User: Which surface of the target does this minibinder cover? The target is a HigA family addiction module antidote protein from Bacteroidota.

Target sequence: MANVFDKEGNEFRTPIAFHPGEFLLEEVEERGLKKTDFAKSIGMLPGNLSELFKGKRNINARIAVKLEIALGISAEYWLGLQSVYDLTIAREMEQV

Starting binder: SVEEAARLLQNALSYLDSGDVKSAKKDLRKAKKIARRLGRHGIKPELAAIAKYFEKEAEEQEQ

Backbone model:
């Protein structure tokens, strides 16, 4: 199992959360895609895509499948990023 | 491989802990290149989040 560990031997967990929209924005920019064209290609209003990039809209299974079709990156990866984000937020709330 | 990407991230953590930003950035670039070769099918979401955090930390240490 591929993982990164802290000095105590526990799985490393980031101290801040990254919304999956940040990863999607990076991918879209790296491919040189126009945001409005990309929104159209995944059946999404440009405003809703903007909310996704800003972390104000979450990735659900429907969006994840559309991203897989458009980008060739699995739906499971996008849903996994959403889960990592949600868990990070929840854990931060418990530790305050 | 995913294992190699994880090893590079482990090394990058050690470099960041010692303040060796140049070495950390070199390993982070290698880890990103491996992730792209895997076609984004084999990368773990947890590792992607860790890589993004280490990139942020490396940039902060340069400032």
């Amino acid at each position: 199992m591929a993982n990164v560990f802290d000095k105590e031997g526990n799985e490393f967990r980031t101290p801040i959360a990254f919304h999956p929209g940040e990863f999607l924005l990076e991918e879209v920019e790296e491919r040189g895609l126009k945001k409005t064209d990309f929104a159209k290609s995944i059946g999404m209003l440009p405003g809703n895509l903007s909310e996704l990039f800003k972390g104000k809209r979450n990735i659900n299974a429907r969006i994840a499948v559309k991203l897989e079709i458009a980008l060739g990156i699995s739906a499971e990866y996008w849903l996994g990023l959403q889960s990592v984000y949600d868990l990070t937020i929840a854990r931060e709330m418990e530790q305050v | 491989s995913v294992e190699e990407a994880a090893r590079l991230l482990q090394n990058a953590l050690s470099y960041l802990d010692s303040g060796d930003v140049k070495s950390a950035k070199k390993d982070l670039r290698k880890a990103k290149k491996i992730a792209r070769r895997l076609g984004r099918h084999g990368i773990k979401p947890e590792l992607a989040a860790i890589a993004k955090y280490f990139e942020k930390e490396a940039e902060e240490q340069e400032q």

Model: It covers the target's N-terminal loop, including Val4, Phe12 and Phe18, a hydrophobic helical patch around Phe23, Tyr77 and Val84, and an acidic stretch formed by Glu26, Glu27 and Glu30. All structures and binding outcomes here are computed, not measured. Each candidate is compared with the parent sequence, the best design up to that point.

User: What happens with glutamine 10 to tyrosine, arginine 40 to asparagine and alanine 49 to tryptophan together?

Model: Predicted binding is far weaker, and the binder cannot be placed reliably. In the parent sequence, Gln10 in helix 1 hydrogen-bonds to the backbone of target Phe5, loop residue Arg40 pairs with target Glu27, and Ala49 in helix 3 grazes target Phe23 and Val84. Lost polar contacts or crowding by tryptophan could be responsible, but their effects cannot be separated.

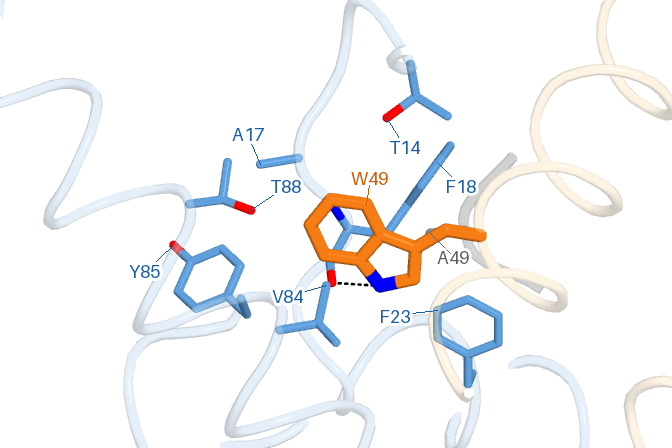
Alanine 49 to tryptophan near target Phe18, Phe23 and Val84, with the old side chain gray, the new one orange and target residues blue. These views use one predicted model apiece and draw its polar contacts as dashes; the description keeps to bonds found in a majority of the models.

User: What about glycine 39 to alanine, in the loop after helix 2?

Model: This is predicted to diminish binding. Gly39 only brushes target Gly72, whereas Ala39 hydrogen-bonds through its backbone to target Ser74 and rests against Tyr77. However, binder Arg40 loses target Ile73 and Glu27, the latter now pairing with binder Arg36. Disturbing Arg40 may outweigh the gains.

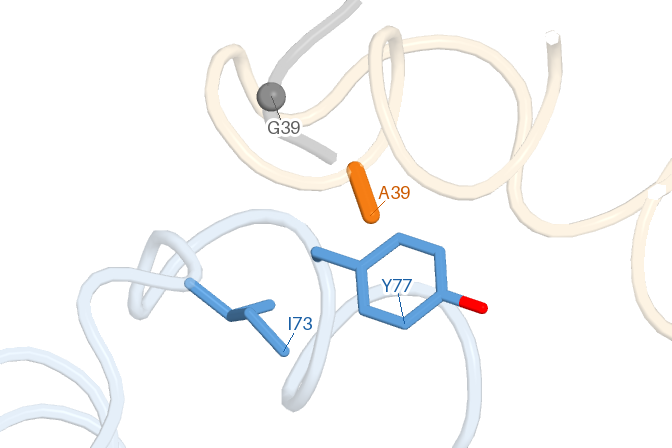
Glycine 39 to alanine near target Ile73 and Tyr77, with the old binder overlaid on the new pose.

User: And lysine 44 to phenylalanine, in the same loop?

Model: The substitution is predicted to be neutral. Lys44's hydrogen bond to the backbone of target Ala2 disappears, and the ring finds no lasting partner. Binder Arg40 also loses its salt bridge to target Glu27, so neither interaction appears essential here.

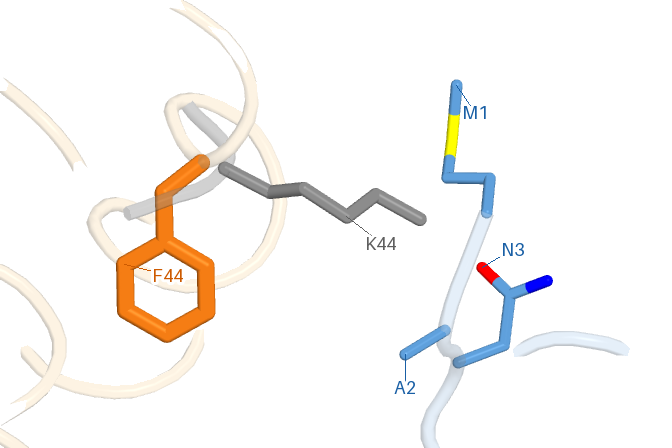
Lysine 44 to phenylalanine beside target Met1, Ala2 and Asn3.

User: How does alanine 51 to histidine, in helix 3, fare?

Model: It is predicted to boost binding, and this candidate becomes the parent sequence. Neither residue makes sustained contact with the target. Binder Arg40 gains packing against target Tyr77, but the contacts do not explain how histidine helps.

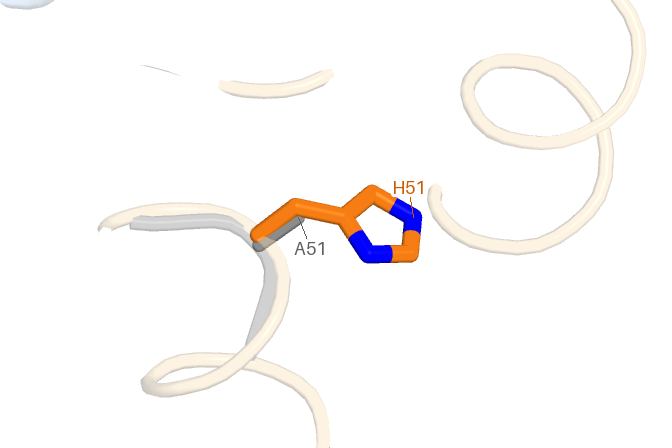
Alanine 51 to histidine, with no target residue near enough to draw.

User: What does alanine 49 to valine do?

Model: Predicted binding is essentially unchanged, so alanine stays. Valine turns light touches on target Phe23 and Val84 into closer packing, while binder Arg40 loses target Tyr77. The two effects may offset each other.

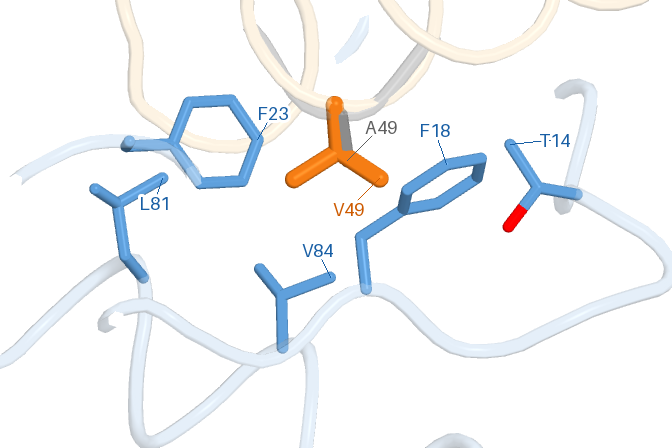
Alanine 49 to valine among target Thr14, Phe18, Phe23, Leu81 and Val84.

User: What about glycine 39 to alanine with His51 present?

Model: This candidate is expected to be a much weaker binder. Position 39 trades glancing contacts with target Gly72 and Ile73 for packing against Tyr77. Binder Arg40 loses target Glu27, Ile73 and Tyr77, and binder Arg36 again takes over Glu27. The added methyl group seems to favor a loop arrangement that dislodges Arg40.

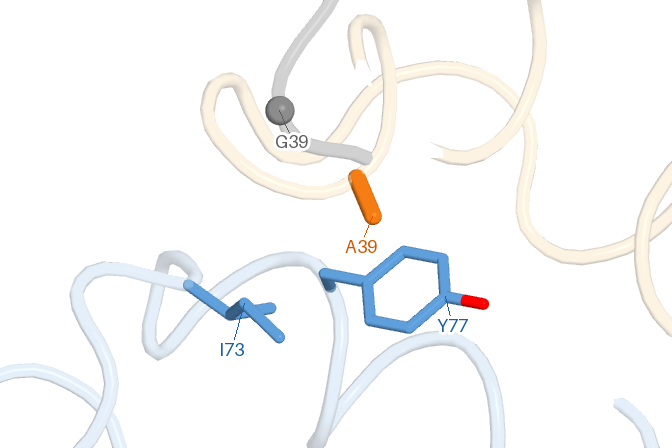
Glycine 39 to alanine beside target Ile73 and Tyr77, with the old binder superimposed on the new pose.

User: And isoleucine 43 to glutamine, further along that loop?

Model: It is predicted to be neutral and is not kept. Glutamine lies against target Tyr77, which isoleucine only skims. Binder Arg40 gives up that ring and switches its salt bridge from target Glu27 to Glu68, apparently an even exchange.

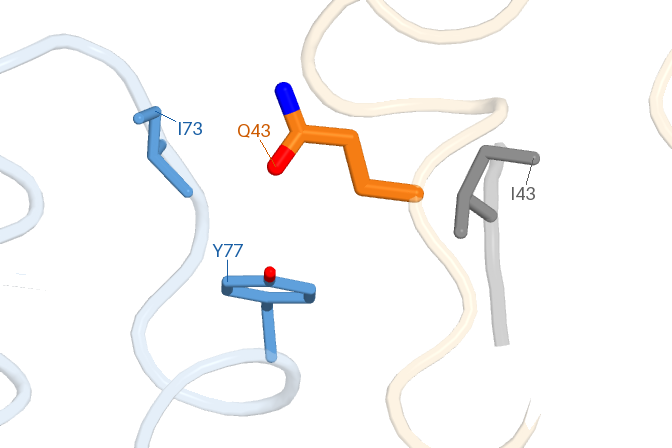
Isoleucine 43 to glutamine near target Ile73 and Tyr77.

User: What comes of combining valine 2 to proline, histidine 41 to lysine and lysine 56 to methionine?

Model: The combination is predicted to be beneficial, and all three join His51 in the parent sequence. In helix 1, Pro2 touches target Ala2 less than valine does. In the loop, Lys41 drops histidine's faint contacts with target Gly72 and Ser74. In helix 3, Met56 keeps target Ile16 but loses Phe18, while binder Ala48 shifts from target Tyr77 to Phe23. Uncharged methionine may suit the nonpolar Ile16, but no single substitution can be credited.

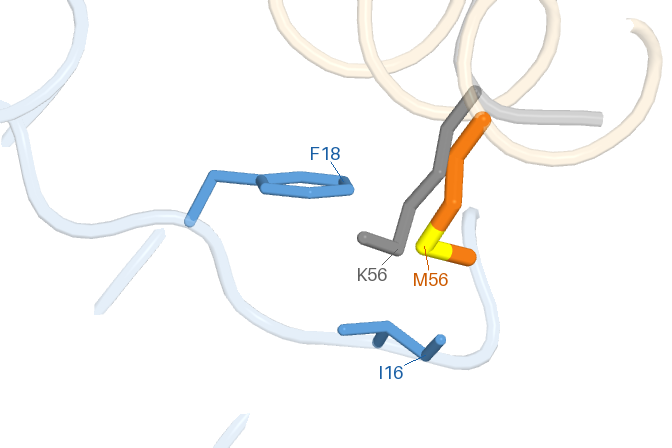
Lysine 56 to methionine beside target Ile16 and Phe18.

User: How about alanine 49 to leucine?

Model: That gives a poorer predicted binder. Leucine presses against target Phe23 and Val84, which alanine hardly reaches, and binder Ala48 regains target Tyr77. Since valine is tolerated against the same residues, leucine may simply be too long for the space.

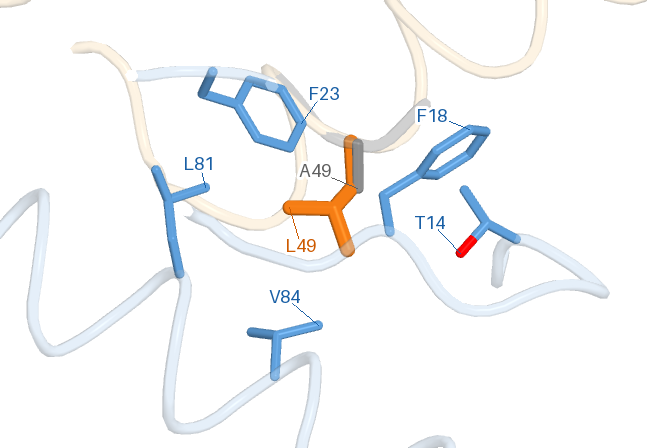
Alanine 49 to leucine among target Phe18, Phe23, Leu81 and Val84.

User: What does glycine 39 to alanine do in this parent sequence?

Model: Here predicted binding stays about the same, and glycine is retained. Both residues just brush target Gly72 and Ile73, and binder Arg40 keeps its partners. This suggests that the earlier penalties come from rearranged contacts around the loop, which depend on the surrounding sequence.

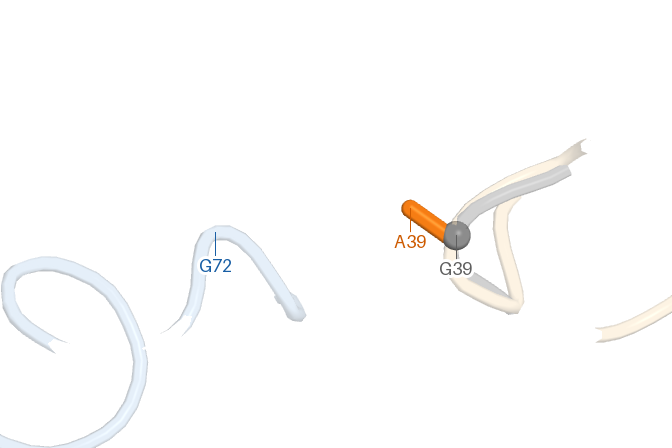
Glycine 39 to alanine next to target Gly72.

User: And glutamate 46 to arginine, early in helix 3?

Model: It is predicted to be strongly deleterious. Glu46 sits against target Val84, whereas Arg46 forms salt bridges with target Glu68 and Glu76 in a different binding pose. Reversing the charge may draw the binder toward those acids at the expense of its original fit.

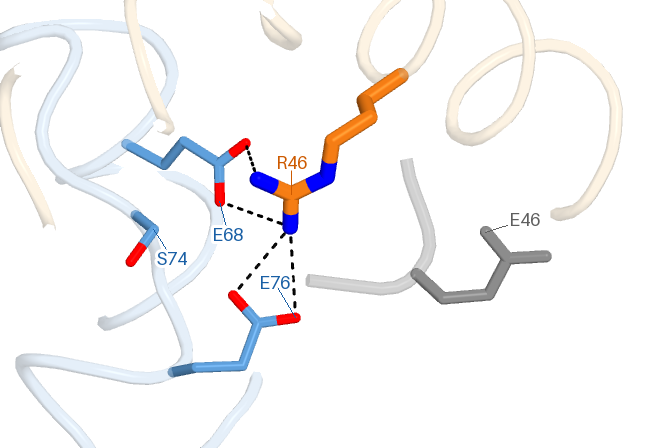
Glutamate 46 to arginine near target Glu68, Ser74 and Glu76, with the old binder overlaid on the new pose.

User: How does alanine 49 to valine behave in the current parent sequence?

Model: It is again predicted to be neutral. Valine adds packing against target Phe23 and Val84, but binder Ala48 moves from target Phe23 to Tyr77, and binder Tyr53 loses target Ile16. The packing seems redistributed with no net benefit.

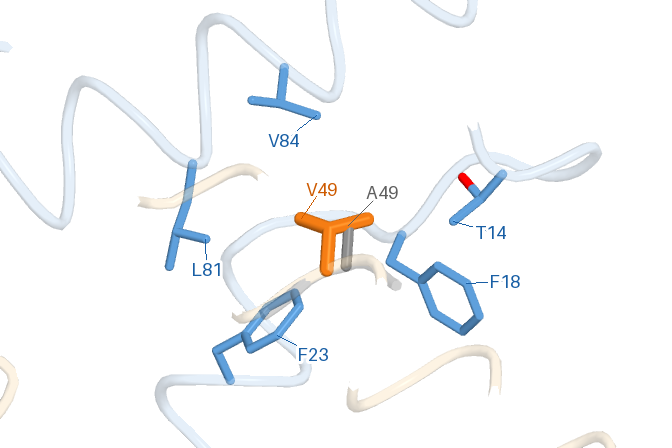
Alanine 49 to valine facing target Phe18, Phe23 and Val84.

User: And alanine 49 to threonine?

Model: Predicted binding is similar, so Ala49 remains. Threonine settles against target Thr14 and Val84, and binder Ala48 again swaps target Phe23 for Tyr77. Threonine is shaped like valine but carries a hydroxyl, suggesting that size matters more than polarity here.

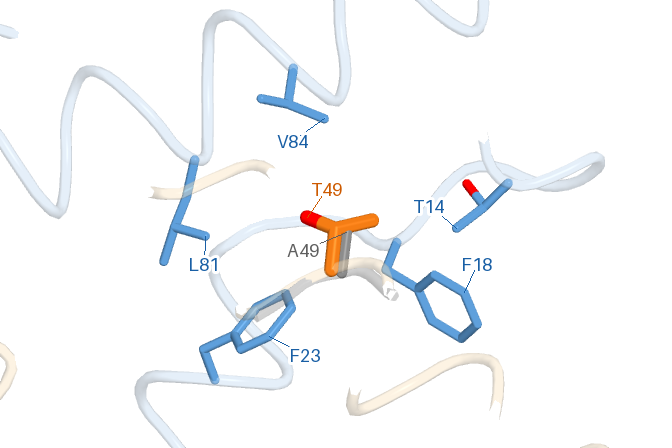
Alanine 49 to threonine near target Thr14, Phe23 and Val84.

User: What about glutamate 46 to isoleucine?

Model: This is predicted to diminish binding sharply, and no dependable pose emerges. A hydrophobic residue might seem a natural partner for target Val84, so that contact does not explain the result. Taken with the arginine candidate, it suggests that glutamate's negative charge or shape helps set the binder's orientation.

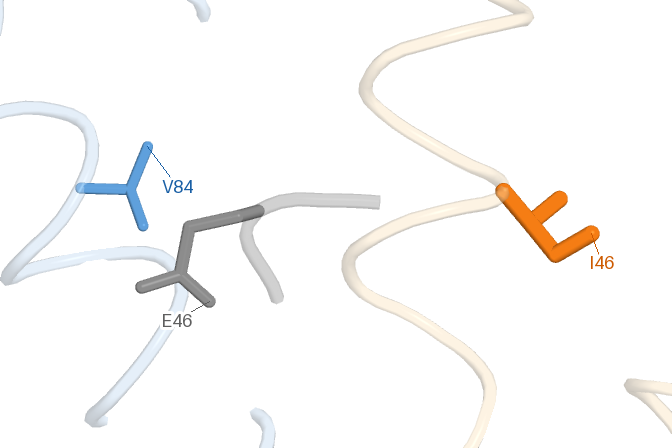
Glutamate 46 to isoleucine beside target Val84, with the candidate overlaid on the parent sequence's pose.

User: What happens with lysine 32 to arginine, lysine 44 to alanine and methionine 56 to lysine?

Model: The candidate is expected to be a weaker binder. Position 32 in helix 2 moves its salt bridge from target Glu26 to Glu30, and Ala44 loses the contact lysine now makes with target Met1. Lys56 reaches target Phe18 as well as Ile16, and binder Glu55 no longer sits near the like-charged target Glu26. Those apparent gains do not compensate, and the cost cannot be assigned to one substitution.

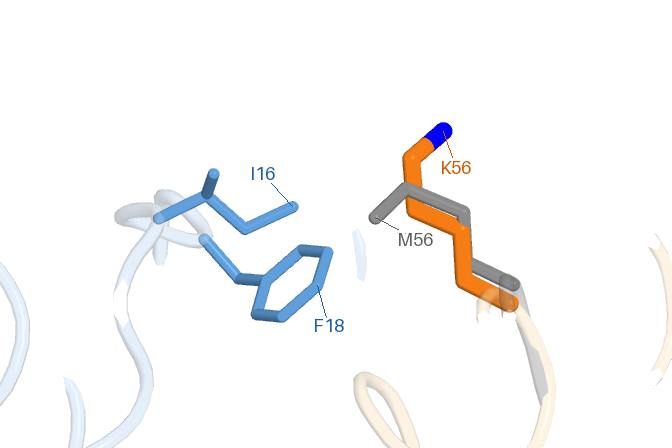
Methionine 56 to lysine beside target Ile16 and Phe18.

User: And lysine 44 to glycine alone?

Model: Predicted binding is much weaker. Gly44 loses target Met1 and only grazes Tyr77, binder Ala48 leaves target Phe23 for Tyr77, and binder Arg36 picks up target Glu27. Phenylalanine is tolerated here in an earlier parent sequence without any stable target contact, so glycine's flexibility just before helix 3 is a likelier cause than the lost packing.

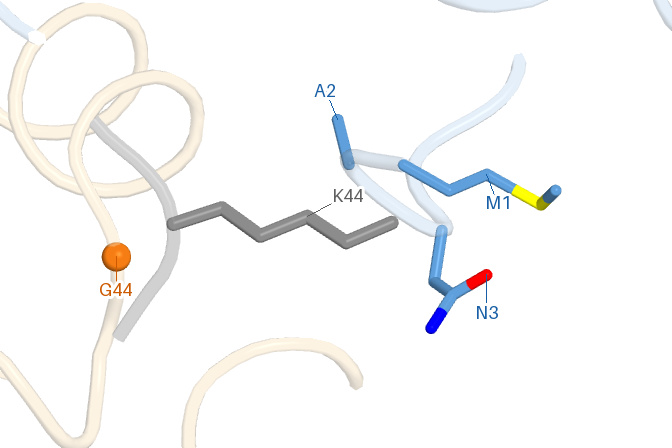
Lysine 44 to glycine near target Met1, Ala2 and Asn3.

User: What about proline 2 to valine, arginine 40 to valine and lysine 52 to tyrosine?

Model: This is a far poorer predicted binder, with no trustworthy placement on the target. In the parent sequence, Pro2 scarcely meets target Ala2, but Arg40 pairs with target Glu27 and lies against Ile73 and Tyr77. Binder Lys52 in helix 3 likewise pairs with target Glu26 while lying across Phe18 and Phe23. Removing two positive charges facing the acidic stretch is a plausible cause, though none of the substitutions is isolated.

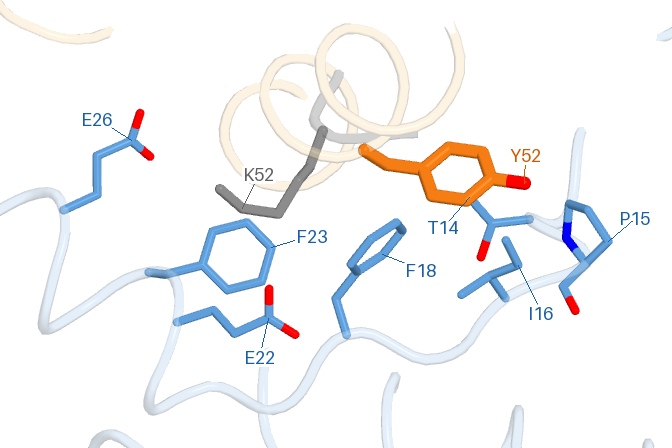
Lysine 52 to tyrosine near target Phe18, Phe23 and Glu26, with the candidate overlaid on the parent sequence's pose.

User: Which design comes out best overall?

Model: The one carrying valine 2 to proline, histidine 41 to lysine, alanine 51 to histidine and lysine 56 to methionine. It is expected to be a far stronger binder than the starting design, and its interface is modelled with confidence.

Its sequence is: SPEEAARLLQNALSYLDSGDVKSAKKDLRKAKKIARRLGRKGIKPELAAIHKYFEMEAEEQEQ

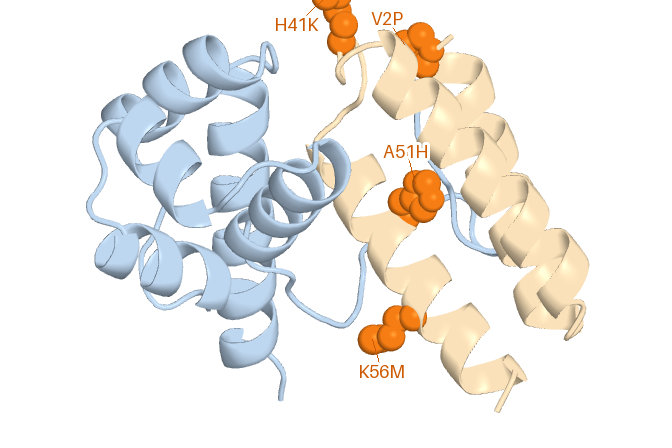
The whole final complex, with the target pale blue, the binder pale orange and side chains that differ from the start as orange spheres.

User: So what does this target want from a binder?

Model: The predictions favor a hydrophobic face bordered by positive charge. Binder Leu9, Leu13, Ile50, Tyr53, Phe54 and Met56 supply aliphatic and aromatic side chains to cover the target's N-terminal loop, where binder Gln10 adds a hydrogen bond to the backbone. Compact binder residues Pro45 and Ala48 meet the target's helical patch. Binder Lys32, Arg36, Arg40 and Lys52 pair with the acidic stretch, and long basic side chains appear especially suitable at 40 and 52, where they also cover nonpolar surface.

Within the binder, the predictions also favor glutamate at 46, a small residue at 49 (alanine, valine or threonine), histidine at 51, and Pro2, Lys41 and Met56 as a set. They disfavor leucine at 49, arginine or isoleucine at 46, glycine at 44, and loop changes that pull Arg40 off target Ile73, even when those changes create new contacts.